The starting design is an 87-residue helical minibinder that sits against a phosphohydrolase from Nocardia. Its long first helix runs across the target's helices and reaches a polar loop, while its second and fourth helices add contacts alongside. All the structures and binding effects described here are computed, not measured.

Target: MAAGWLHDIGYAPVLVRTGFHPIDGAVFLESIGASKRLCALVANHSCACIEARNRELSIDWKDEQTPLRDALWWADLTTTADGKTTTLDDRLADIYRRYGADHVVGRSVRESEPIIREVVRRTEDRLSFK

Starting binder: QSEEEERAAKRLLRKALALAFFEFRERGGDPAFDEFAEDILRALKLISPELARKLESFYEELRKRRGEDPEELRRLFEEFLRRFFGQ

Here is the predicted structure of the unmutated complex.
């Protein structure tokens, strides 16, 4: 589960409107004058569109579908809840353990997994450590 | 509380470093790069001056390397990831 920028810093309580951090984080960034691009990147990160749909929410910012957008997903999906580096496989296993098949988060991530795997694969190819 | 804040800070900084590196690789010589960098730094300054200083130091190193070999840029990115998140 991706956390919104605002939620992670303790500014979240007053601005929590949906309880869905990609949207709530983007709304906060908009309120402080951040660019449309930054808001859109945050609102759509880590395949948020699928979880938003499953929560009956809509994301009002466009998903730019660029290497930069992929990199944001990669950074989020290769970091544990504790902020440590991990692999995508371990990250997904942890999510599935925490949320179960019937929880909206677990269900949404399973549905997103093929998309997420391709985004992470593309980004790691772009980084090329050879 | 302090542990939660530290975890949140690490997650944010990793995302910010990735945004900085990949945008620089694509558009580092474009004025739009500097505008986006300021946008992120402004947001981070409200969250944590410490995070903002760390990100700003990375931007400073990137700017010194305008026109450099992509491999040099990747090594710099890896160095900052190790500095902030690993061995």

Each variant is built on the best design so far, which we call the reference, and compared with it.

In the prediction, Arg27 to Lys appears inconsequential for binding. This position on the binder's first helix lies near target Arg37, and lysine leaves the same two positive charges close together. The starting design remains the reference.

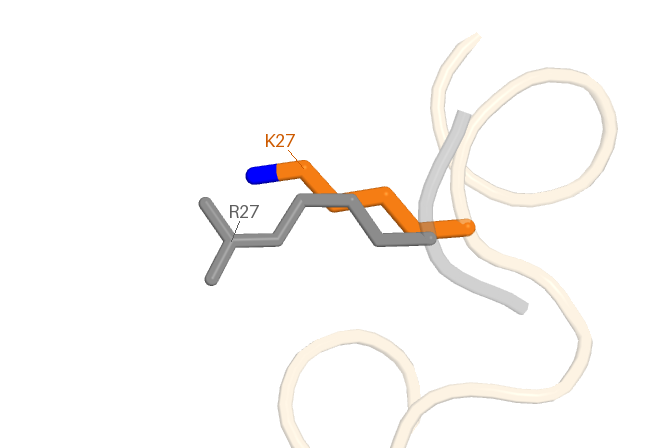
Arg27 to Lys, with the old side chain gray and the new one orange; target residues, blue in close-ups, are too distant to be drawn here. Throughout, dashed lines are the polar contacts of just the one model drawn; the discussion ignores those that don't recur across predictions.

Introduced into the first helix, Ala18 to Ile gives a predicted affinity that is severely compromised. Alanine rests against target Trp74, and isoleucine reaches Ala75 as well. However, binder Phe22 leaves target Thr123, and binder Glu23 loses its salt bridge to target Arg37. The branched side chain probably disturbs a close fit between helices, and alanine stays.

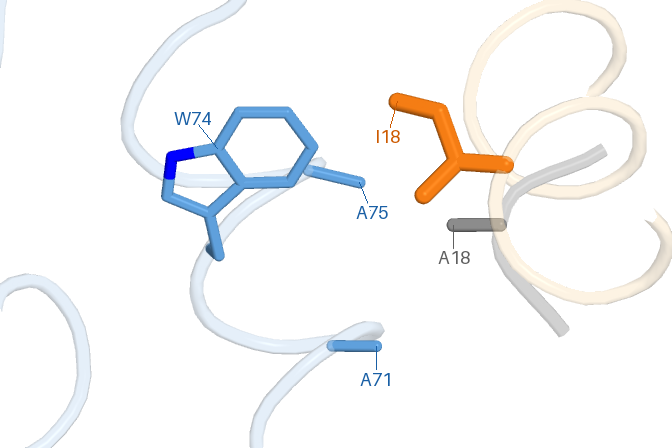
Ala18 to Ile, beside target Ala71, Trp74 and Ala75.

The modelled interaction of the Arg14 to Tyr variant loses much strength against the reference. From the first helix, arginine hydrogen-bonds to the target's Ala75 backbone and to Thr78, Thr79 and Thr85. Tyrosine merely lies against Ala75 and Thr79, apparently a poor substitute for a guanidinium group that donates hydrogen bonds in several directions.

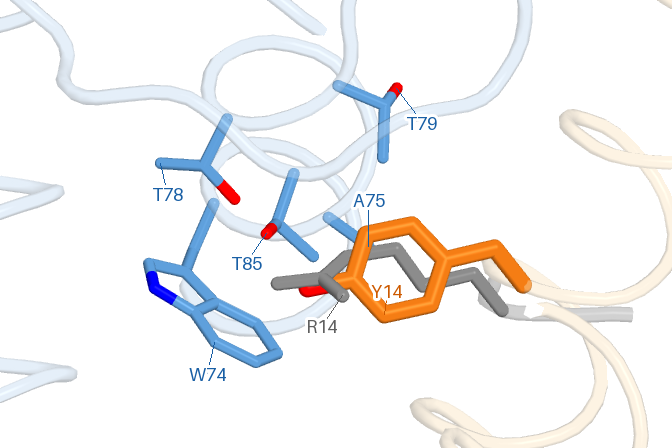
Arg14 to Tyr, with target Ala75, Thr78, Thr79 and Thr85.

If Ala43 is changed to Glu, the binder is expected to bind far worse. This alanine on the second helix just brushes target Leu29 and Ile32. The variant cannot be placed reliably, so its contacts are unknown, though a long, charged side chain plausibly fits badly in this hydrophobic spot.

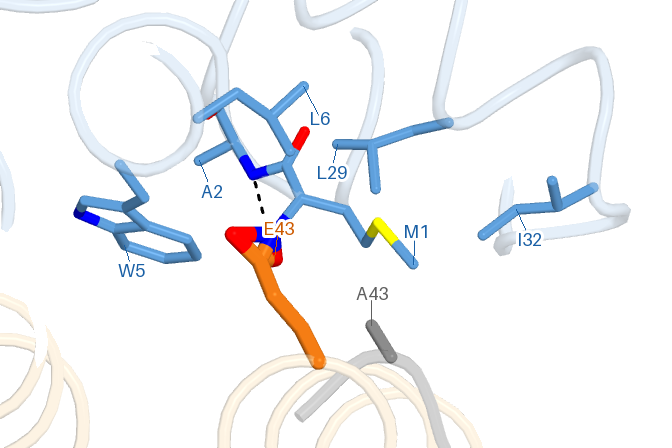
Ala43 to Glu, with target Trp5, Leu6, Leu29 and Ile32.

Arg7 to Asn appears beneficial to predicted binding. Near the start of the first helix, asparagine keeps contact with target Asp82 but gives up arginine's salt bridge to it, and binder Arg14 loses its hydrogen bond to target Thr78. These losses do not explain the gain. Asn7 is carried forward in the new reference.

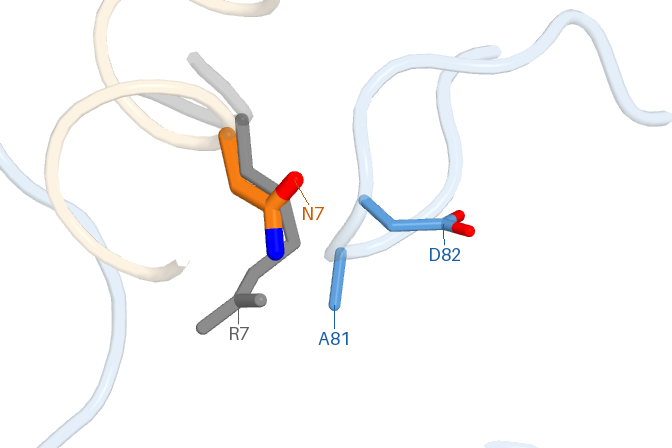
Arg7 to Asn, next to target Ala81 and Asp82.

Introduced together into the first helix, Phe21 to Tyr and Phe22 to Tyr give a computed affinity that is conserved. Ring 21 still meets target Leu127, while ring 22 keeps target Ala71, Thr123 and Leu127 and adds Pro67. The binder shifts and its Glu23 salt bridge is lost, but the preserved aromatic packing seems sufficient. Neither replacement is kept.

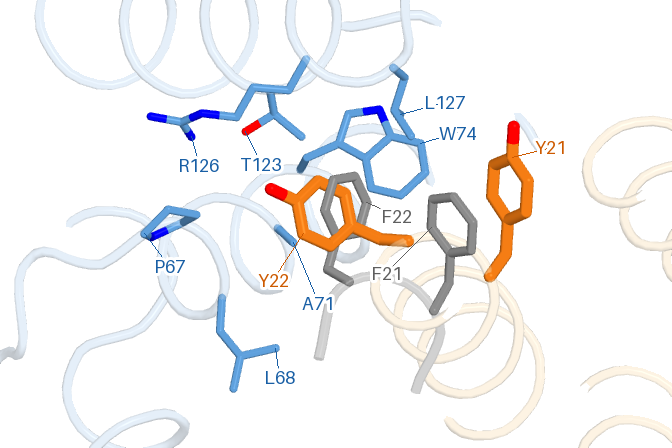
Phe21 to Tyr and Phe22 to Tyr, with target Pro67, Ala71, Thr123 and Leu127.

The Ala8 to Ile variant makes a predicted interaction much weaker than that of the reference. Alanine, on the first helix, only grazes target Asp8, and isoleucine finds no stable partner. Binder Leu12 also comes away from target Trp5, and binder Asp39 from target Leu38, suggesting that the added bulk unsettles packing elsewhere.

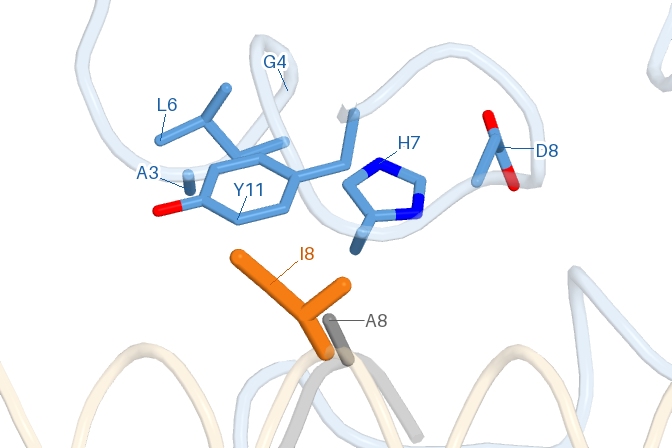
Ala8 to Ile, near target His7, Asp8 and Tyr11.

If Arg11 to Glu and Glu71 to Asp are made together, the binder is predicted to bind far worse. In the reference, Arg11 on the first helix forms a salt bridge with target Asp76 and hydrogen-bonds to the backbone of Thr79 and Thr80, while Glu71 on the fourth helix touches target Phe129. Neither new residue holds a contact, and the binder shifts. Charge reversal near Asp76 is a plausible cause, but the two effects cannot be separated.

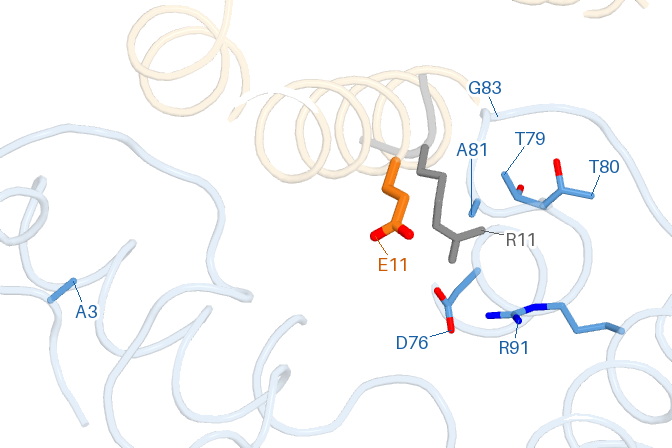
Arg11 to Glu, with target Asp76, Thr79, Thr80, Ala81 and Arg91.

Ala43 to Arg appears highly detrimental to binding in the model. Arginine makes more contact than alanine, lying against target Leu29, Ile32, Gly33 and Ala34 and hydrogen-bonding to the backbone there. Meanwhile, binder Arg11 trades its bonds to target Asp76, Thr79 and Thr80 for the Ala81 backbone. With both charges faring badly at position 43, small size is probably what matters.

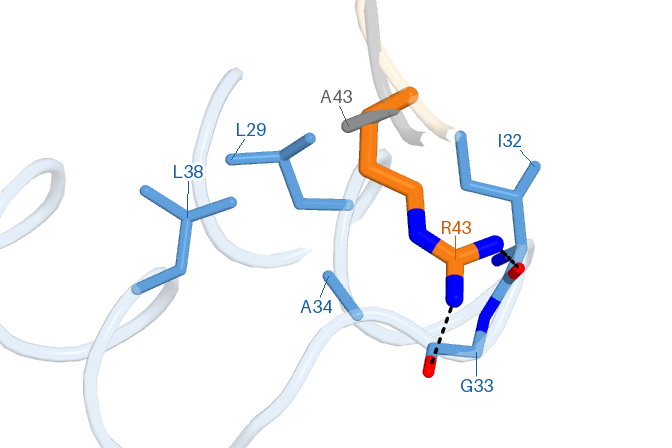
Ala43 to Arg, beside target Leu29, Ile32, Gly33 and Ala34.

Placed in the second helix, Phe36 to Val gives a sharply reduced predicted affinity. The phenyl ring nestles against target Leu41 and Leu68, whereas valine reaches only Arg37. The shorter side chain likely leaves this hydrophobic patch poorly covered.

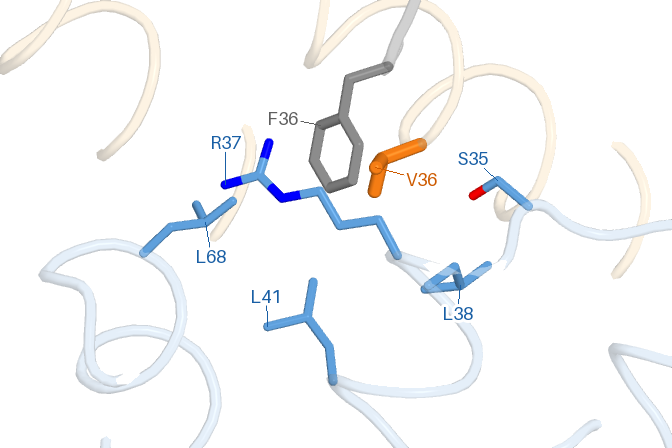
Phe36 to Val, with target Arg37, Leu38, Leu41 and Leu68.

The computed interaction of the Phe36 to Trp variant loses strength against the reference, though less than with valine. Tryptophan retains target Leu41 and Leu68 and adds Arg37 and Leu38, but binder Asp39 loses its own contact with Leu38. The site seems to suit a ring of phenylalanine's size, and Phe36 stays.

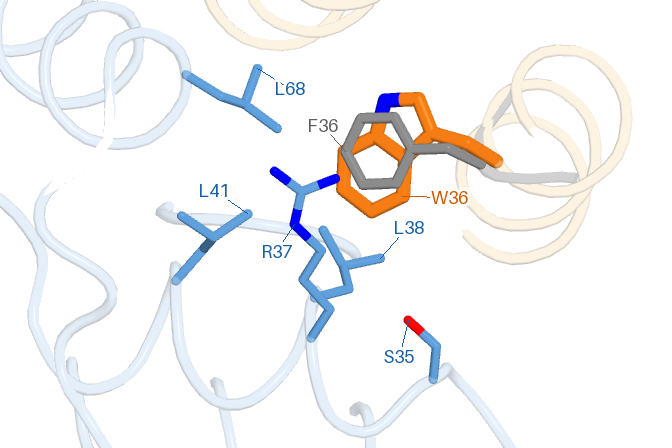
Phe36 to Trp, with target Arg37, Leu38, Leu41 and Leu68.

If Leu12 to Phe and Phe85 to Asp are both made, the binder is expected to bind better. On the first helix, position 12 loses its contact with target Trp5. In the binder's tail, where Phe85 hardly reached target Gly83, aspartate lies against Lys84 and hydrogen-bonds to the backbone and side chain of Thr85. Binder Gly86 also gains a backbone hydrogen bond with target Gly83. This comparison alone cannot divide the credit, and both replacements enter the reference.

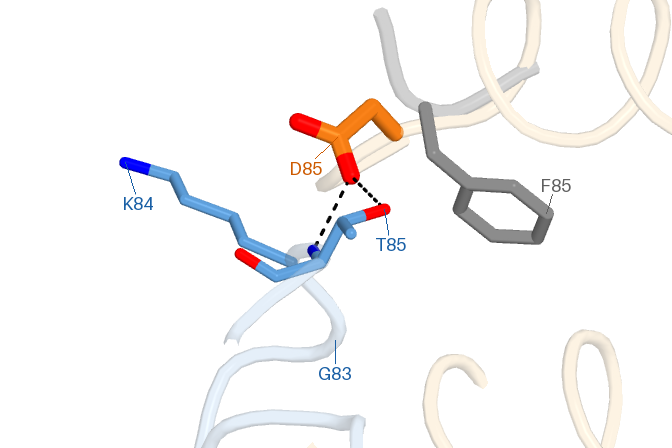
Phe85 to Asp, alongside target Gly83, Lys84 and Thr85.

The reversal Asp85 to Phe appears detrimental to predicted binding. The hydrogen bonds to target Thr85 disappear, as do the contacts of binder Arg14 and Gly86 with target Gly83. Because Phe12 is still present, this isolates a contribution from Asp85, which probably fastens the tail to the target loop.

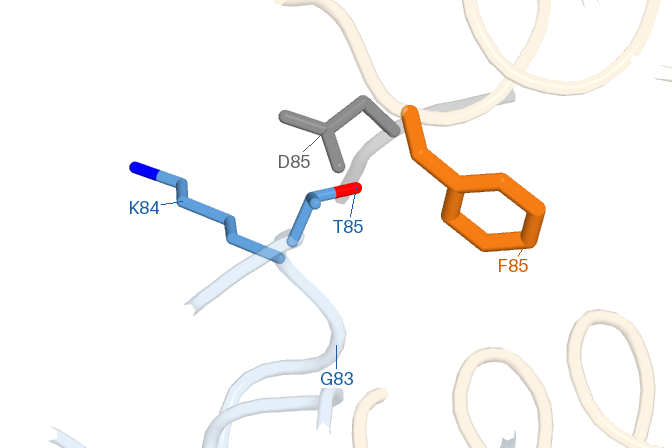
Asp85 to Phe, alongside target Gly83, Lys84 and Thr85.

Introduced as a pair, Arg42 to Tyr and Pro70 to Met leave the modelled affinity about the same. On the second helix, tyrosine settles against target Ile32, which arginine only skimmed. On the fourth, methionine meets target Phe129 as proline did. The extra packing brings no evident benefit, and the reference stands.

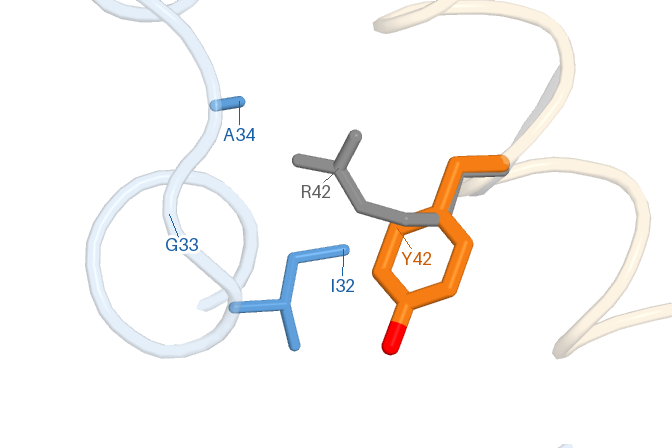
Arg42 to Tyr, near target Ile32, Gly33 and Ala34.

The interaction made by the Asp85 to Tyr variant is predicted to lose strength. Tyrosine makes only glancing contact with target Gly83 and Thr85, and the tail's hydrogen bonds to both are lost. As with phenylalanine, a large ring seems unable to stand in for the compact carboxylate, even when it carries a hydroxyl.

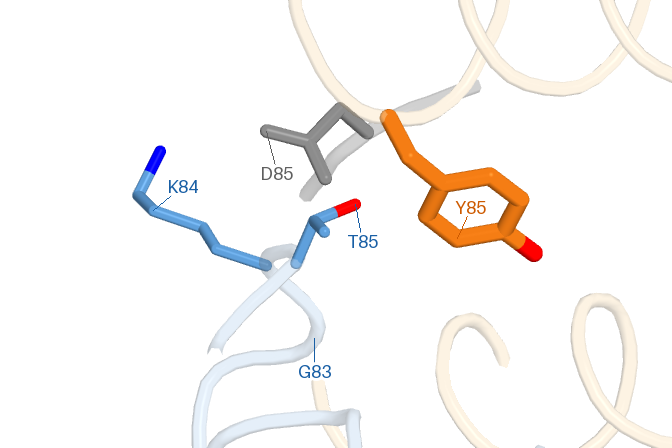
Asp85 to Tyr, with target Gly83, Lys84 and Thr85.

If Phe84 is changed to Val, the binder is expected to bind about equally well. At the end of the fourth helix, phenylalanine has no lasting target contact, and valine scarcely reaches target Gly83. Binder Gly86 loses its backbone bond to that glycine, suggesting that this bond alone matters little. Phe84 is retained.

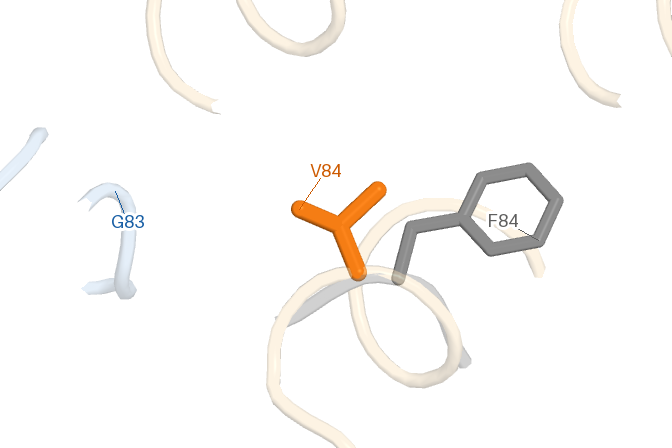
Phe84 to Val, near target Gly83.

Leu46 to Tyr appears neutral for computed binding. Either side chain reaches from the second helix to target Phe28 and Ile32, so the site seems to have room for a ring. Binder Arg11 switches from target Ala81 back to Asp76 and Thr79 without a net gain, and leucine stays.

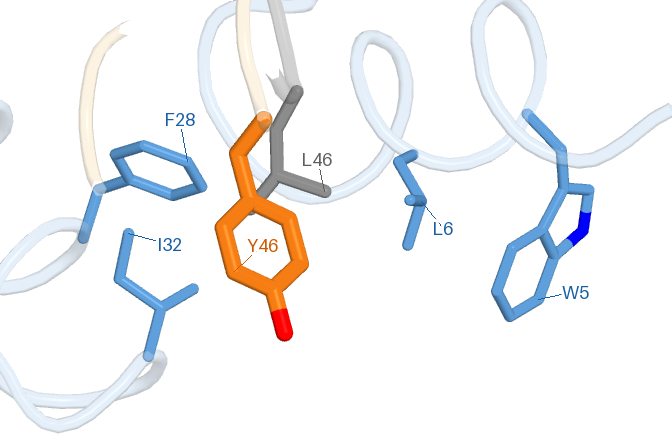
Leu46 to Tyr, with target Trp5, Leu6, Phe28 and Ile32.

Introduced near the binder's amino terminus, Glu5 to Pro gives a predicted affinity that is conserved. Glutamate lightly touches target Ala3 and His7, while proline rests on Trp5 and Leu6. Proline often disrupts helices but may be tolerated this close to the start of one. It is not carried forward.

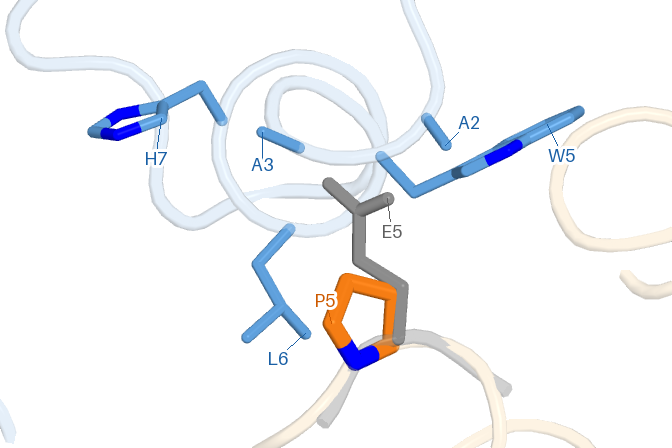
Glu5 to Pro, with target Ala3, Trp5, Leu6 and His7.

The modelled interaction of the Asn7 to His variant keeps the strength of the reference. Histidine touches target Ala81 and Asp82 just as asparagine does, consistent with this position needing no salt bridge. Asn7 remains.

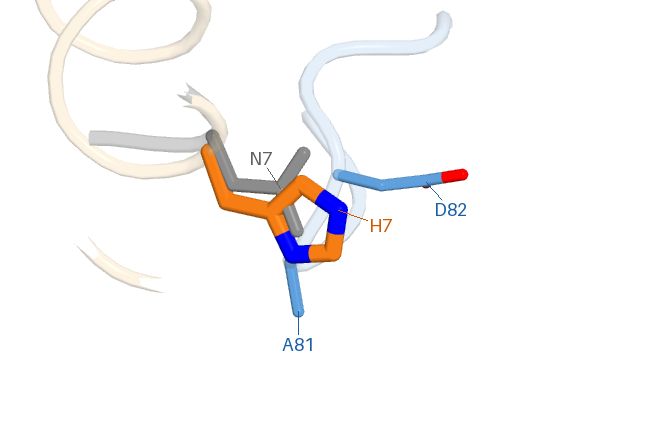
Asn7 to His, next to target Ala81 and Asp82.

The best design overall carries Arg7 to Asn, Leu12 to Phe and Phe85 to Asp. It is predicted to bind far better than the starting design, and its interface is modelled with confidence.

Final binder: QSEEEENAAKRFLRKALALAFFEFRERGGDPAFDEFAEDILRALKLISPELARKLESFYEELRKRRGEDPEELRRLFEEFLRRFDGQ

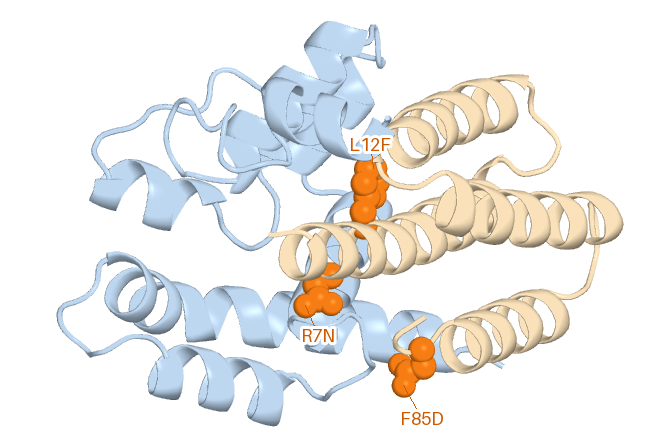
The final complex, with the target pale blue, the binder pale orange and the side chains that differ from the start as orange spheres.

The predictions favor a binder that offers hydrogen bonds to the target loop from Thr79 to Thr85 and well-fitted hydrophobic groups to the neighboring helices. At the loop, that means arginine at binder position 14 and aspartate at 85, where the aromatic alternatives fare worse. Arg11 is also worth keeping, although its replacement was tested only in a pair. At position 7, asparagine or histidine is preferred to arginine despite the lost salt bridge.

Against the helices, the predictions favor phenylalanine at binder position 36, over target Leu41 and Leu68, and accept phenylalanine or tyrosine at 21 and 22, beside target Leu127. Binder positions 5, 27, 42, 46, 70 and 84 tolerate the replacements tried. The changes to avoid are shrinking or enlarging Phe36, removing the polar anchors at the loop, and putting larger side chains in place of Ala8, Ala18 or Ala43, where predicted binding falls steeply even when the new residue makes more contact.